Antibody variants against an Arm DNA-binding domain-containing protein

The target was an Arm DNA-binding domain-containing protein from Sphingobacteriaceae: MEQEKRSTFKLLFYLKKNEPKKNGNVPVMGRITIDGIPKSFSTKLDINPNNWDLKHGRVLGKSAQALGTNLKLDNIRVRINKIYDDMLKDEGFATAQKVKLSFLGVGVMDDAILKVFKEQNEDFEKMVTSRPVGR

The starting antibody Fv, numbered sequentially along each chain, was: VH: EVQLVQSGAEVKKPGSSVKVSCKASGGSFSNSNISWVRQAPGQGLEWMGVIIVAYRIANYAQKFQGRVTITADESTSTAYMELSSLRSEDTAVYYCARGLYFVFGLRSWGQGTLVTVSS VL: NFMLTQPHSVSESPGKTVTISCTRSSGSIQSNNVQWYQQRPGSAPTTVIYENDLRSSGVPDRFSGSIDSSSNSASLTISGLKTEDEADYYCQSSEIRTLLVVFGGGTKLTVL

Modelled complex:
Amino acid sequence: MEQEKRSTFKLLFYLKKNEPKKNGNVPVMGRITIDGIPKSFSTKLDINPNNWDLKHGRVLGKSAQALGTNLKLDNIRVRINKIYDDMLKDEGFATAQKVKLSFLGVGVMDDAILKVFKEQNEDFEKMVTSRPVGR
Amino acid sequence: EVQLVQSGAEVKKPGSSVKVSCKASGGSFSNSNISWVRQAPGQGLEWMGVIIVAYRIANYAQKFQGRVTITADESTSTAYMELSSLRSEDTAVYYCARGLYFVFGLRSWGQGTLVTVSS
Amino acid sequence: NFMLTQPHSVSESPGKTVTISCTRSSGSIQSNNVQWYQQRPGSAPTTVIYENDLRSSGVPDRFSGSIDSSSNSASLTISGLKTEDEADYYCQSSEIRTLLVVFGGGTKLTVL
Repeated sequence: MEQEKRSTFKLLFYLKKNEPKKNGNVPVMGRITIDGIPKSFSTKLDINPNNWDLKHGRVLGKSAQALGTNLKLDNIRVRINKIYDDMLKDEGFATAQKVKLSFLGVGVMDDAILKVFKEQNEDFEKMVTSRPVGR
Repeated sequence: EVQLVQSGAEVKKPGSSVKVSCKASGGSFSNSNISWVRQAPGQGLEWMGVIIVAYRIANYAQKFQGRVTITADESTSTAYMELSSLRSEDTAVYYCARGLYFVFGLRSWGQGTLVTVSS
Repeated sequence: NFMLTQPHSVSESPGKTVTISCTRSSGSIQSNNVQWYQQRPGSAPTTVIYENDLRSSGVPDRFSGSIDSSSNSASLTISGLKTEDEADYYCQSSEIRTLLVVFGGGTKLTVL
């Protein structure tokens, strides 16, 4: 297996079956493995375990719920791959911890922006004047 | 390897403002967090604040809240720190330092900018 | 907010081992990564340890970092001390939720 001597990367989605919710759904977890070191994180998604394709780490079927959940999993994969690739380009290597923290930081920042939006116009004015367009 | 090049030394009078620039080359500026850290003569490193470039969200140490503004211009890959109402105690070397995304390990440091505040 | 406390100075003879401590005042030392920076006189800081125990490129393996949960502290250990190791050393940690970066007060290492 000869891909890149400096780094190996894998992302898996799996079910945390020992923590069912009241409705019987179980949390969907992600596991980032870089250079043999794994770090797990919550996708904040849950699913009926009977609808999970264990081999492919996806939701079975073509229902709107299955397609919507799989789209969210695909978006997570795209974001994590971008972070990993950016770290390799920028620093010449990446760690599972840095990739995980960076991915989670996006979620924390989005939550903070939404909270500020709801609380005060002053904070909204600050966000509008400081972060417009992705130029 | 990301390089950070800062603007040159400045001499300022009390009550005035200073704006220091920090130009990044290499890597992705948009994916950066940029901290500003100062060091008074004979003293340790003092964190002033950070900007998350992609979000244009800054946070400041309480000591500098109200006097410091940190901004970034993605078109020129340059971060700025402006400190107002200068006092003699603000005489220091001002560093910019870069981390990636939300990892605040500062892997790249600018060369420093001496700001002298004197009458 | 939290503070990181370091000894003001440490000294040791060439060839010996020194350990510089970094104690966190509140919250767990394990909650965020700890970095170590080296600063020689007249120079900008450089990163020697990141993510608690990873060495930056070009840093000799005689530099090592560690975390101790029981004392809520991080440590930088330098074995086989050389005169070129004489510098100021700063630990640093952070909080993602509040976009907070915290530096220790710094430790002057003297190699006698």

All structures and outcomes here were predicted by computation, and none was measured in an assay.

Trial 1 made heavy I57R+R98Q. Heavy I57, in CDR-H2, had grazed target M109, and heavy R98, in CDR-H3, had formed a salt bridge with target D90. The pair was predicted to be neutral and was not kept. In a shifted pose, R57 lay against target M109, while Q98 had no steady partner. Either the salt bridge was dispensable or the new contacts offset its loss.

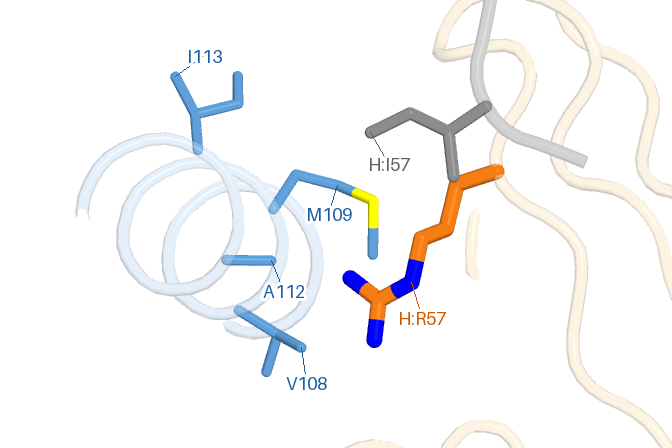
Heavy I57R, with the old side chain in gray, the new one in orange, and target V108, M109, A112 and I113 in blue. Here and below, any dashes link polar atoms that lie close in one sampled model; the text follows the consensus of the predictions, so the two can differ.

Trial 2 tested heavy Y101F + light T98L. Heavy Y101, in CDR-H3, had rested against target I83, D86 and S102 and hydrogen-bonded to D86; light T98, in CDR-L3, had no consistent contact. The result was a large predicted loss, and the antibody could not be placed reliably. Phenylalanine lacks the hydroxyl that bonded to D86, but the light edit may also have contributed.

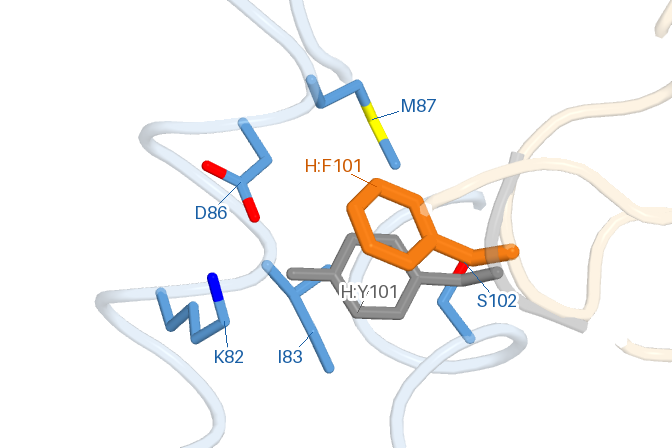
Heavy Y101F near target I83, D86 and S102.

Trial 3, heavy R98I+F102Y, replaced the arginine paired with target D90 and a CDR-H3 ring lying on target G105, V106 and M109. Predicted binding was reduced, and the pose was uncertain. Since R98 had been replaced without net cost in trial 1, suspicion fell more on adding a polar hydroxyl at a nonpolar patch.

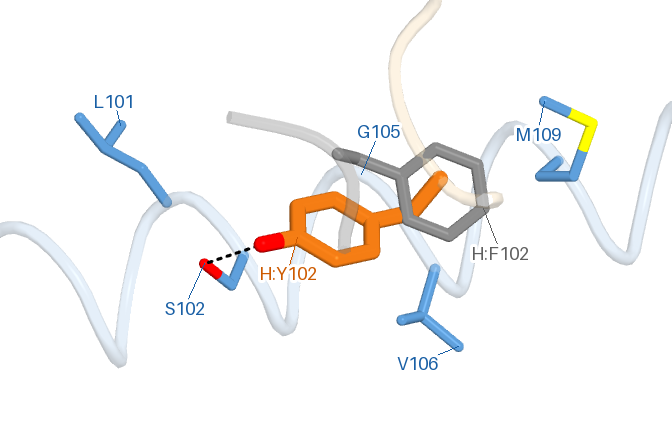
Heavy F102Y beside target G105, V106 and M109.

Trial 4 made the single edit heavy A58Y, at a CDR-H2 position with no steady target contact. It was predicted to destabilize the complex greatly. No dependable pose emerged, and the contacts did not explain the loss, although so large a ring might have distorted the loop.

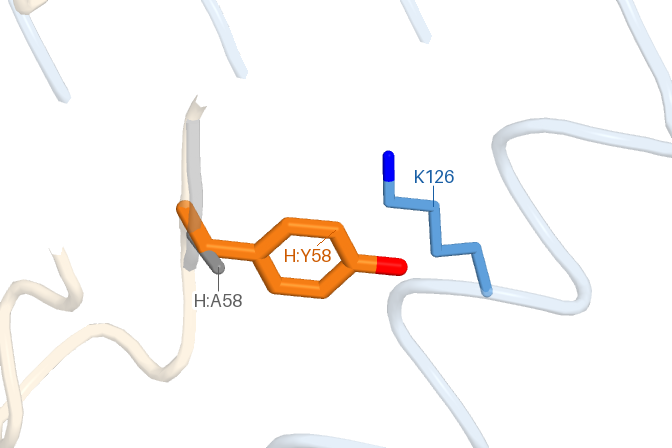
Heavy A58Y, overlaid on the earlier design's pose, with target K126.

Trial 5 combined heavy A54W+R56Q in CDR-H2. A54 had no regular partner, whereas R56 had leaned on target R131. The variant underperformed badly in silico, with its placement unresolved. Crowding by tryptophan or loss of the arginine contact could have been responsible.

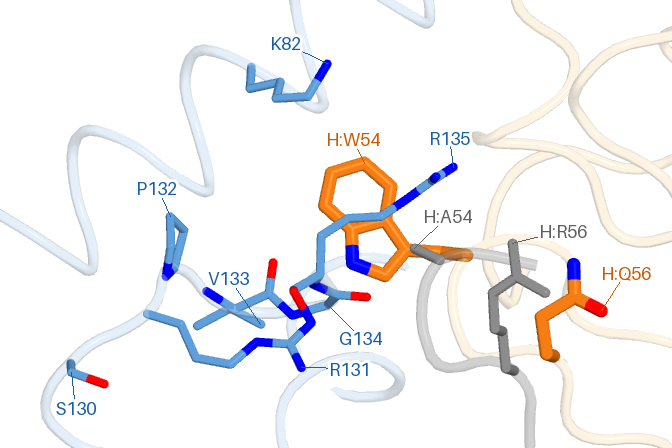
Heavy A54W+R56Q with target K82 and the segment from S130 to R135.

In trial 6, heavy R56G+F102Y altered the residues touching target R131 and the target patch of G105, V106 and M109, respectively. The pair was predicted to be deleterious and gave no trustworthy structure. This second loss involving F102Y suggested that the patch disfavored a hydroxyl, though glycine could also have loosened CDR-H2.

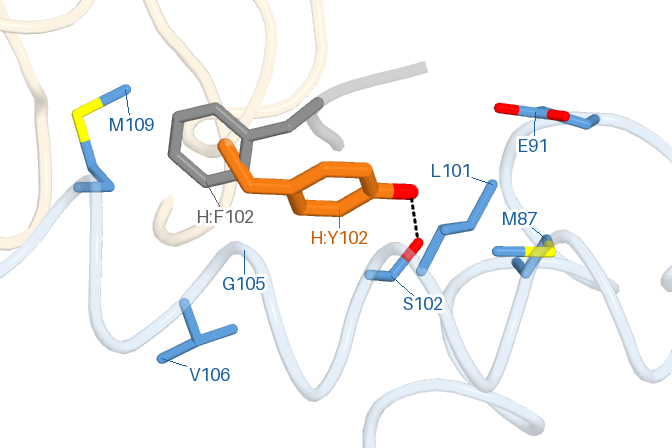
Heavy F102Y with target S102, G105, V106 and M109.

Trial 7 introduced heavy F102Q + light R97W. Heavy F102 had covered that same patch, and light R97, in CDR-L3, had brushed target V108. Predicted binding fell, and new contacts could not be assigned. A flexible, polar glutamine would probably cover the helix surface less well than a flat ring, but its effect was not separated from the tryptophan's.

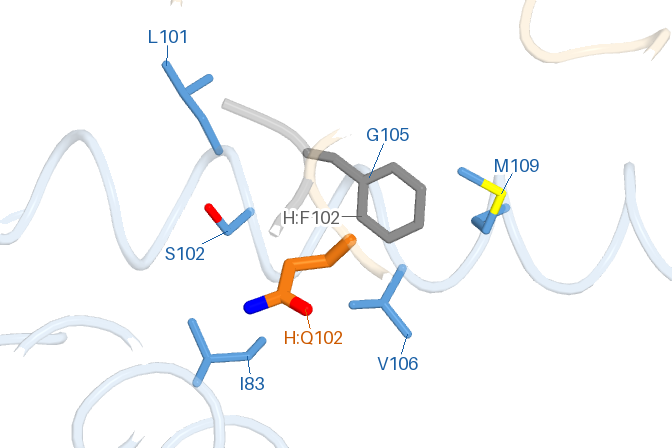
Heavy F102Q near target G105, V106 and M109.

Trial 8 made light N33D in CDR-L1, where the asparagine had only skimmed target Q97 and L101. The edit brought a large predicted gain, and this variant became the best design so far. Light D33 packed against target Q97 and hydrogen-bonded to it. Light E51 moved its packing from target K98 to Q97, light Y50 met target K98, and heavy F102 added target S102. The carboxylate probably accepted a hydrogen bond from glutamine better than the amide had, and its charge may have suited the neighboring K98.

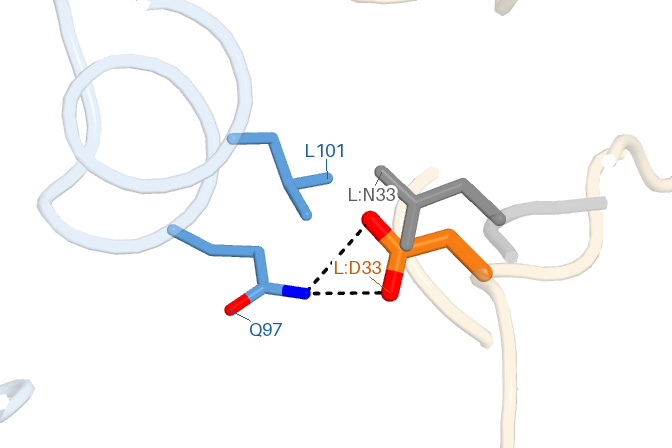
Light N33D with target Q97 and L101.

Trial 9, with light D33 carried forward, tested heavy L100F. This CDR-H3 leucine had sat against target M87, D90 and E91. Predicted binding was sharply reduced. The pose shifted, with F100 touching target D86, M87 and E91. Heavy Y101 lost its packing on target I83 and D86 but reached V106, heavy N31 switched its hydrogen bond from target D86 to D90, and heavy R98 gained a salt bridge to target E91. In this setting, the larger ring apparently displaced its neighbors at a net cost.

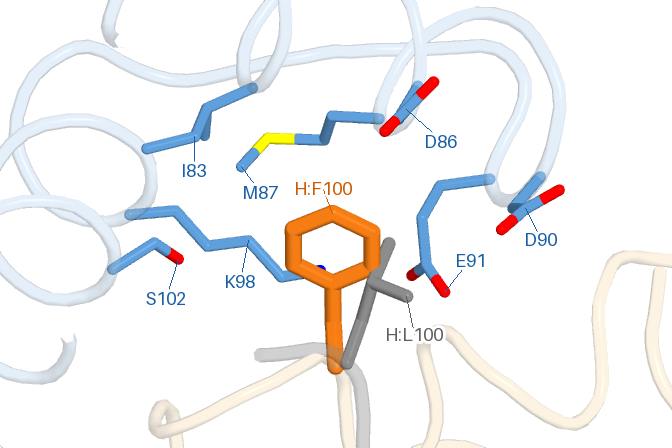
Heavy L100F among target D86, M87, D90 and E91.

Trial 10 paired heavy Y101F + light R97P, changing the tyrosine bonded to target D86 and the arginine at the edge of target V108. The combination was predicted to be strongly deleterious and left the binding geometry unclear. The missing hydroxyl, a proline constraint on CDR-L3, or both might have accounted for it.

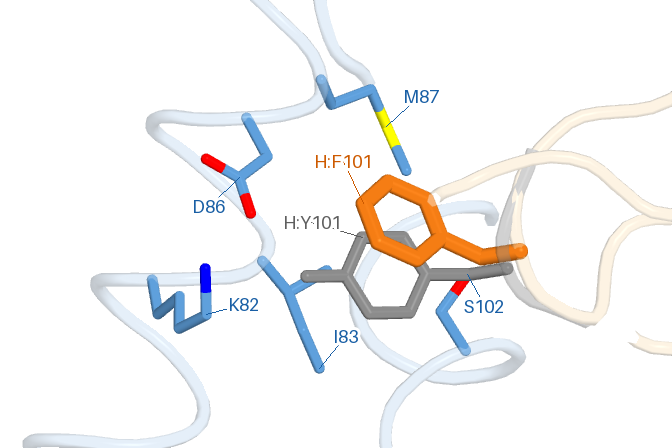
Heavy Y101F alongside target I83, D86, M87 and S102.

Trial 11 made heavy L100V+F102Y. Heavy L100 had contacted target M87, D90 and E91, and heavy F102 had contacted target S102, G105, V106 and M109. A large predicted loss followed, with no reliable pose. The shorter valine may have fallen short of its partners. F102Y had now appeared in three losing variants, though never alone.

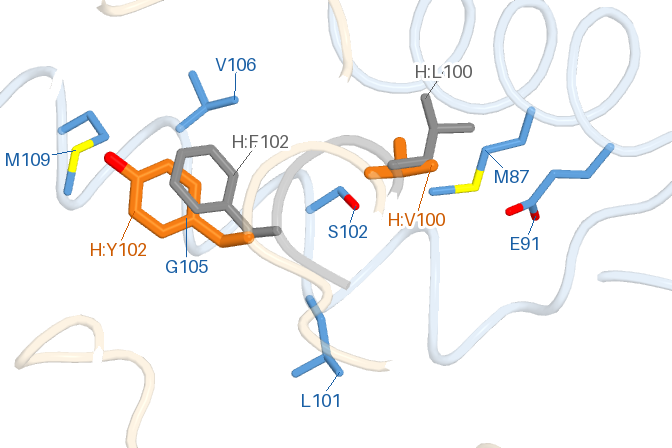
Heavy L100V+F102Y, overlaid on the earlier design's pose, with target M87, E91, G105, V106 and M109.

Trial 12 combined heavy L100F+G105L in CDR-H3. The leucine had lain on target M87, D90 and E91, while the glycine had no steady target contact. The pair was predicted to stabilize the complex, and both edits joined light D33 in the best design so far. Heavy F100 spanned target D86, M87, D90 and E91, whereas heavy L105 merely grazed target K98. As in trial 9, heavy N31, R98 and Y101 gained target D90, E91 and V106, respectively; N31 and Y101 both gave up target D86. Because L100F alone had been deleterious, G105L made the difference in its presence. Its marginal contact suggested an indirect role, perhaps bracing the loop so that the ring fitted.

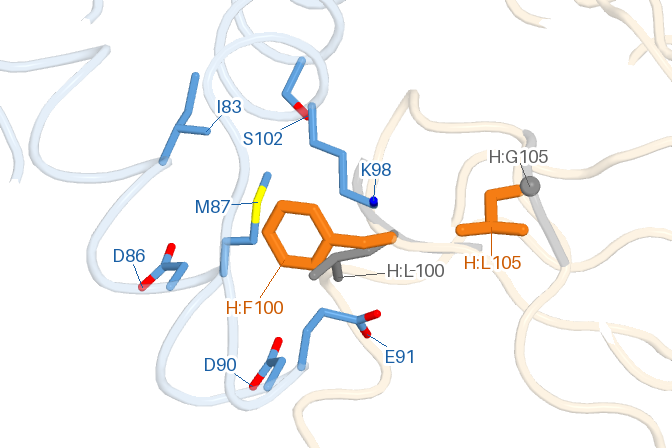
Heavy L100F+G105L with target D86, M87, D90, E91 and K98.

Trial 13 added heavy G27Y+V103Y to that design. G27, in CDR-H1, had been just within reach of target D90, and V103, in CDR-H3, had rested on target K98. The variant fell far behind in silico. Heavy Y27 packed against target D90, and heavy Y103 against target K98 and L101. However, K98 lost its contact with light Y50 and a salt bridge with light E51, and lay near the like charge of heavy R107. Added bulk had plausibly disturbed the lysine's surroundings.

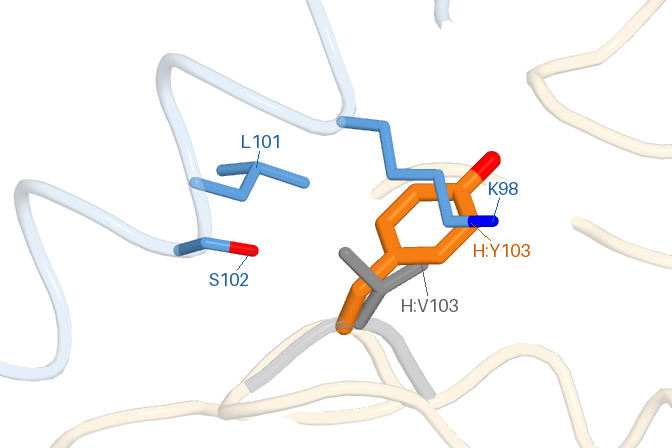
Heavy V103Y beside target K98, L101 and S102.

Trial 14 tested heavy Y101F+L105P. Heavy Y101 now lay on target S102 and V106, with heavy L105 lightly touching target K98. The edits were predicted to destabilize the complex severely. F101 kept the tyrosine's contacts, but P105 made no steady ones, and target K98 again lost light Y50 and the salt bridge to light E51. With no tyrosine hydrogen bond to target D86 left to lose, reshaping of the loop by proline seemed the likelier cause.

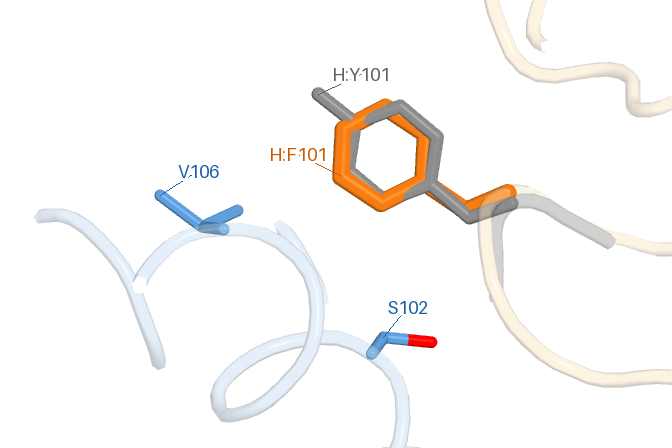
Heavy Y101F with target S102 and V106.

In trial 15, heavy Y101L+V103K replaced the ring on target S102 and V106 and the valine on target K98. Predicted binding dropped steeply, and no pose could be trusted. A lysine beside K98 would invite charge repulsion, and leucine may have been a poor substitute for the flat ring.

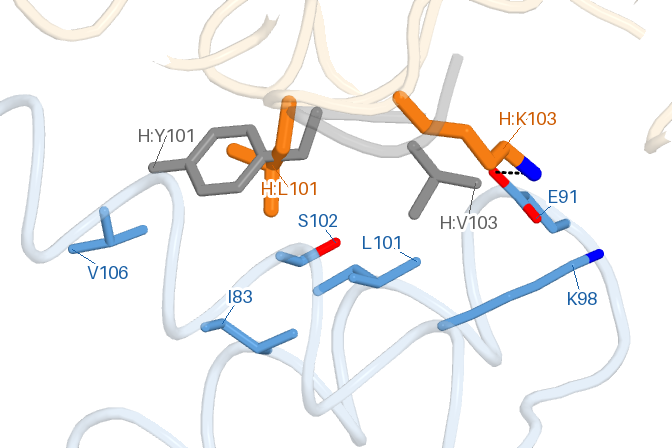
Heavy Y101L+V103K near target K98, S102 and V106.

Trial 16 made heavy S28G in CDR-H1, where the serine had used its backbone to hydrogen-bond to target D90. Predicted binding was essentially unchanged, and serine was retained. Glycine made only glancing contact with D90, suggesting that the bond contributed little.

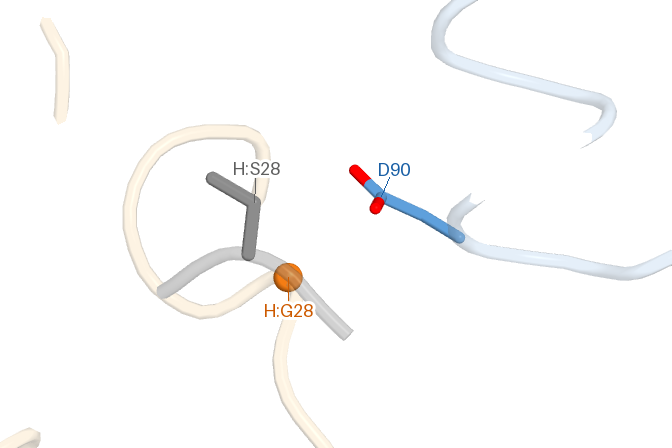
Heavy S28G next to target D90.

Trial 17 reversed a charge with heavy R56D, at a position that no longer had a steady target contact. The edit was predicted to be neutral and was not carried forward. Aspartate found no partner either. This tolerance hinted that A54W had been the costlier edit in trial 5, although the background differed.

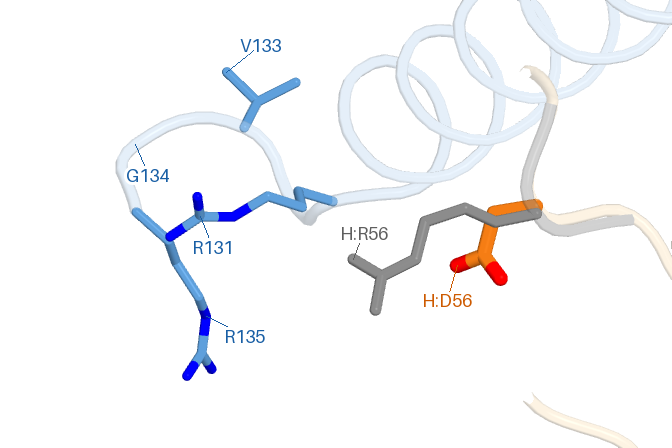
Heavy R56D with target R131, V133, G134 and R135.

The best design overall carried light N33D and heavy L100F+G105L, and far outperformed the start in silico: VH: EVQLVQSGAEVKKPGSSVKVSCKASGGSFSNSNISWVRQAPGQGLEWMGVIIVAYRIANYAQKFQGRVTITADESTSTAYMELSSLRSEDTAVYYCARGFYFVFLLRSWGQGTLVTVSS VL: NFMLTQPHSVSESPGKTVTISCTRSSGSIQSNDVQWYQQRPGSAPTTVIYENDLRSSGVPDRFSGSIDSSSNSASLTISGLKTEDEADYYCQSSEIRTLLVVFGGGTKLTVL

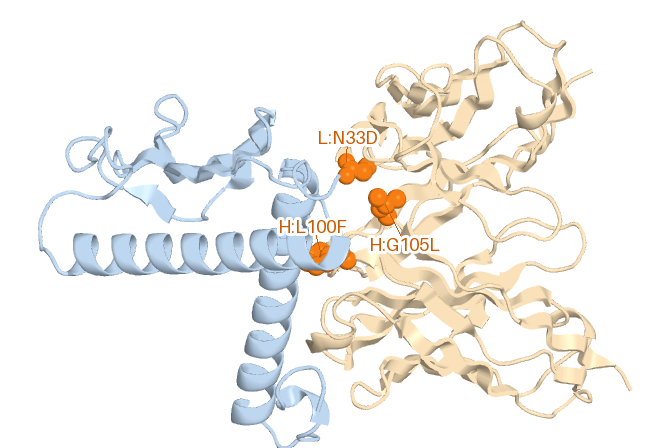
The whole final complex, with the target in pale blue, the antibody in pale orange and the side chains that differ from the start as orange spheres.

The predictions favored a binder that laid aromatic and nonpolar CDR-H3 side chains across the target's helices: heavy F100 on target D86, M87, D90 and E91, heavy Y101 on target S102 and V106, heavy F102 on the patch around target G105 and M109, and a compact heavy V103 on target K98. Phenylalanine at heavy 100 was favored only together with heavy L105. Around this core, they favored complementary polar groups, most clearly light D33 for target Q97. The modelled interface also paired light E51 with target T95 and K98, heavy R98 and R107 with target E91, and the ring of light Y50 with target F93 and K98.

The predictions disfavored tyrosine at heavy 58. On the less direct evidence of paired edits, they also argued against replacing heavy Y101 or F102, bulk at heavy 54, a large or positive residue at heavy 103, and proline at heavy 105. Heavy 28 and 56 tolerated the single edits tried there and appeared to carry little of the interface.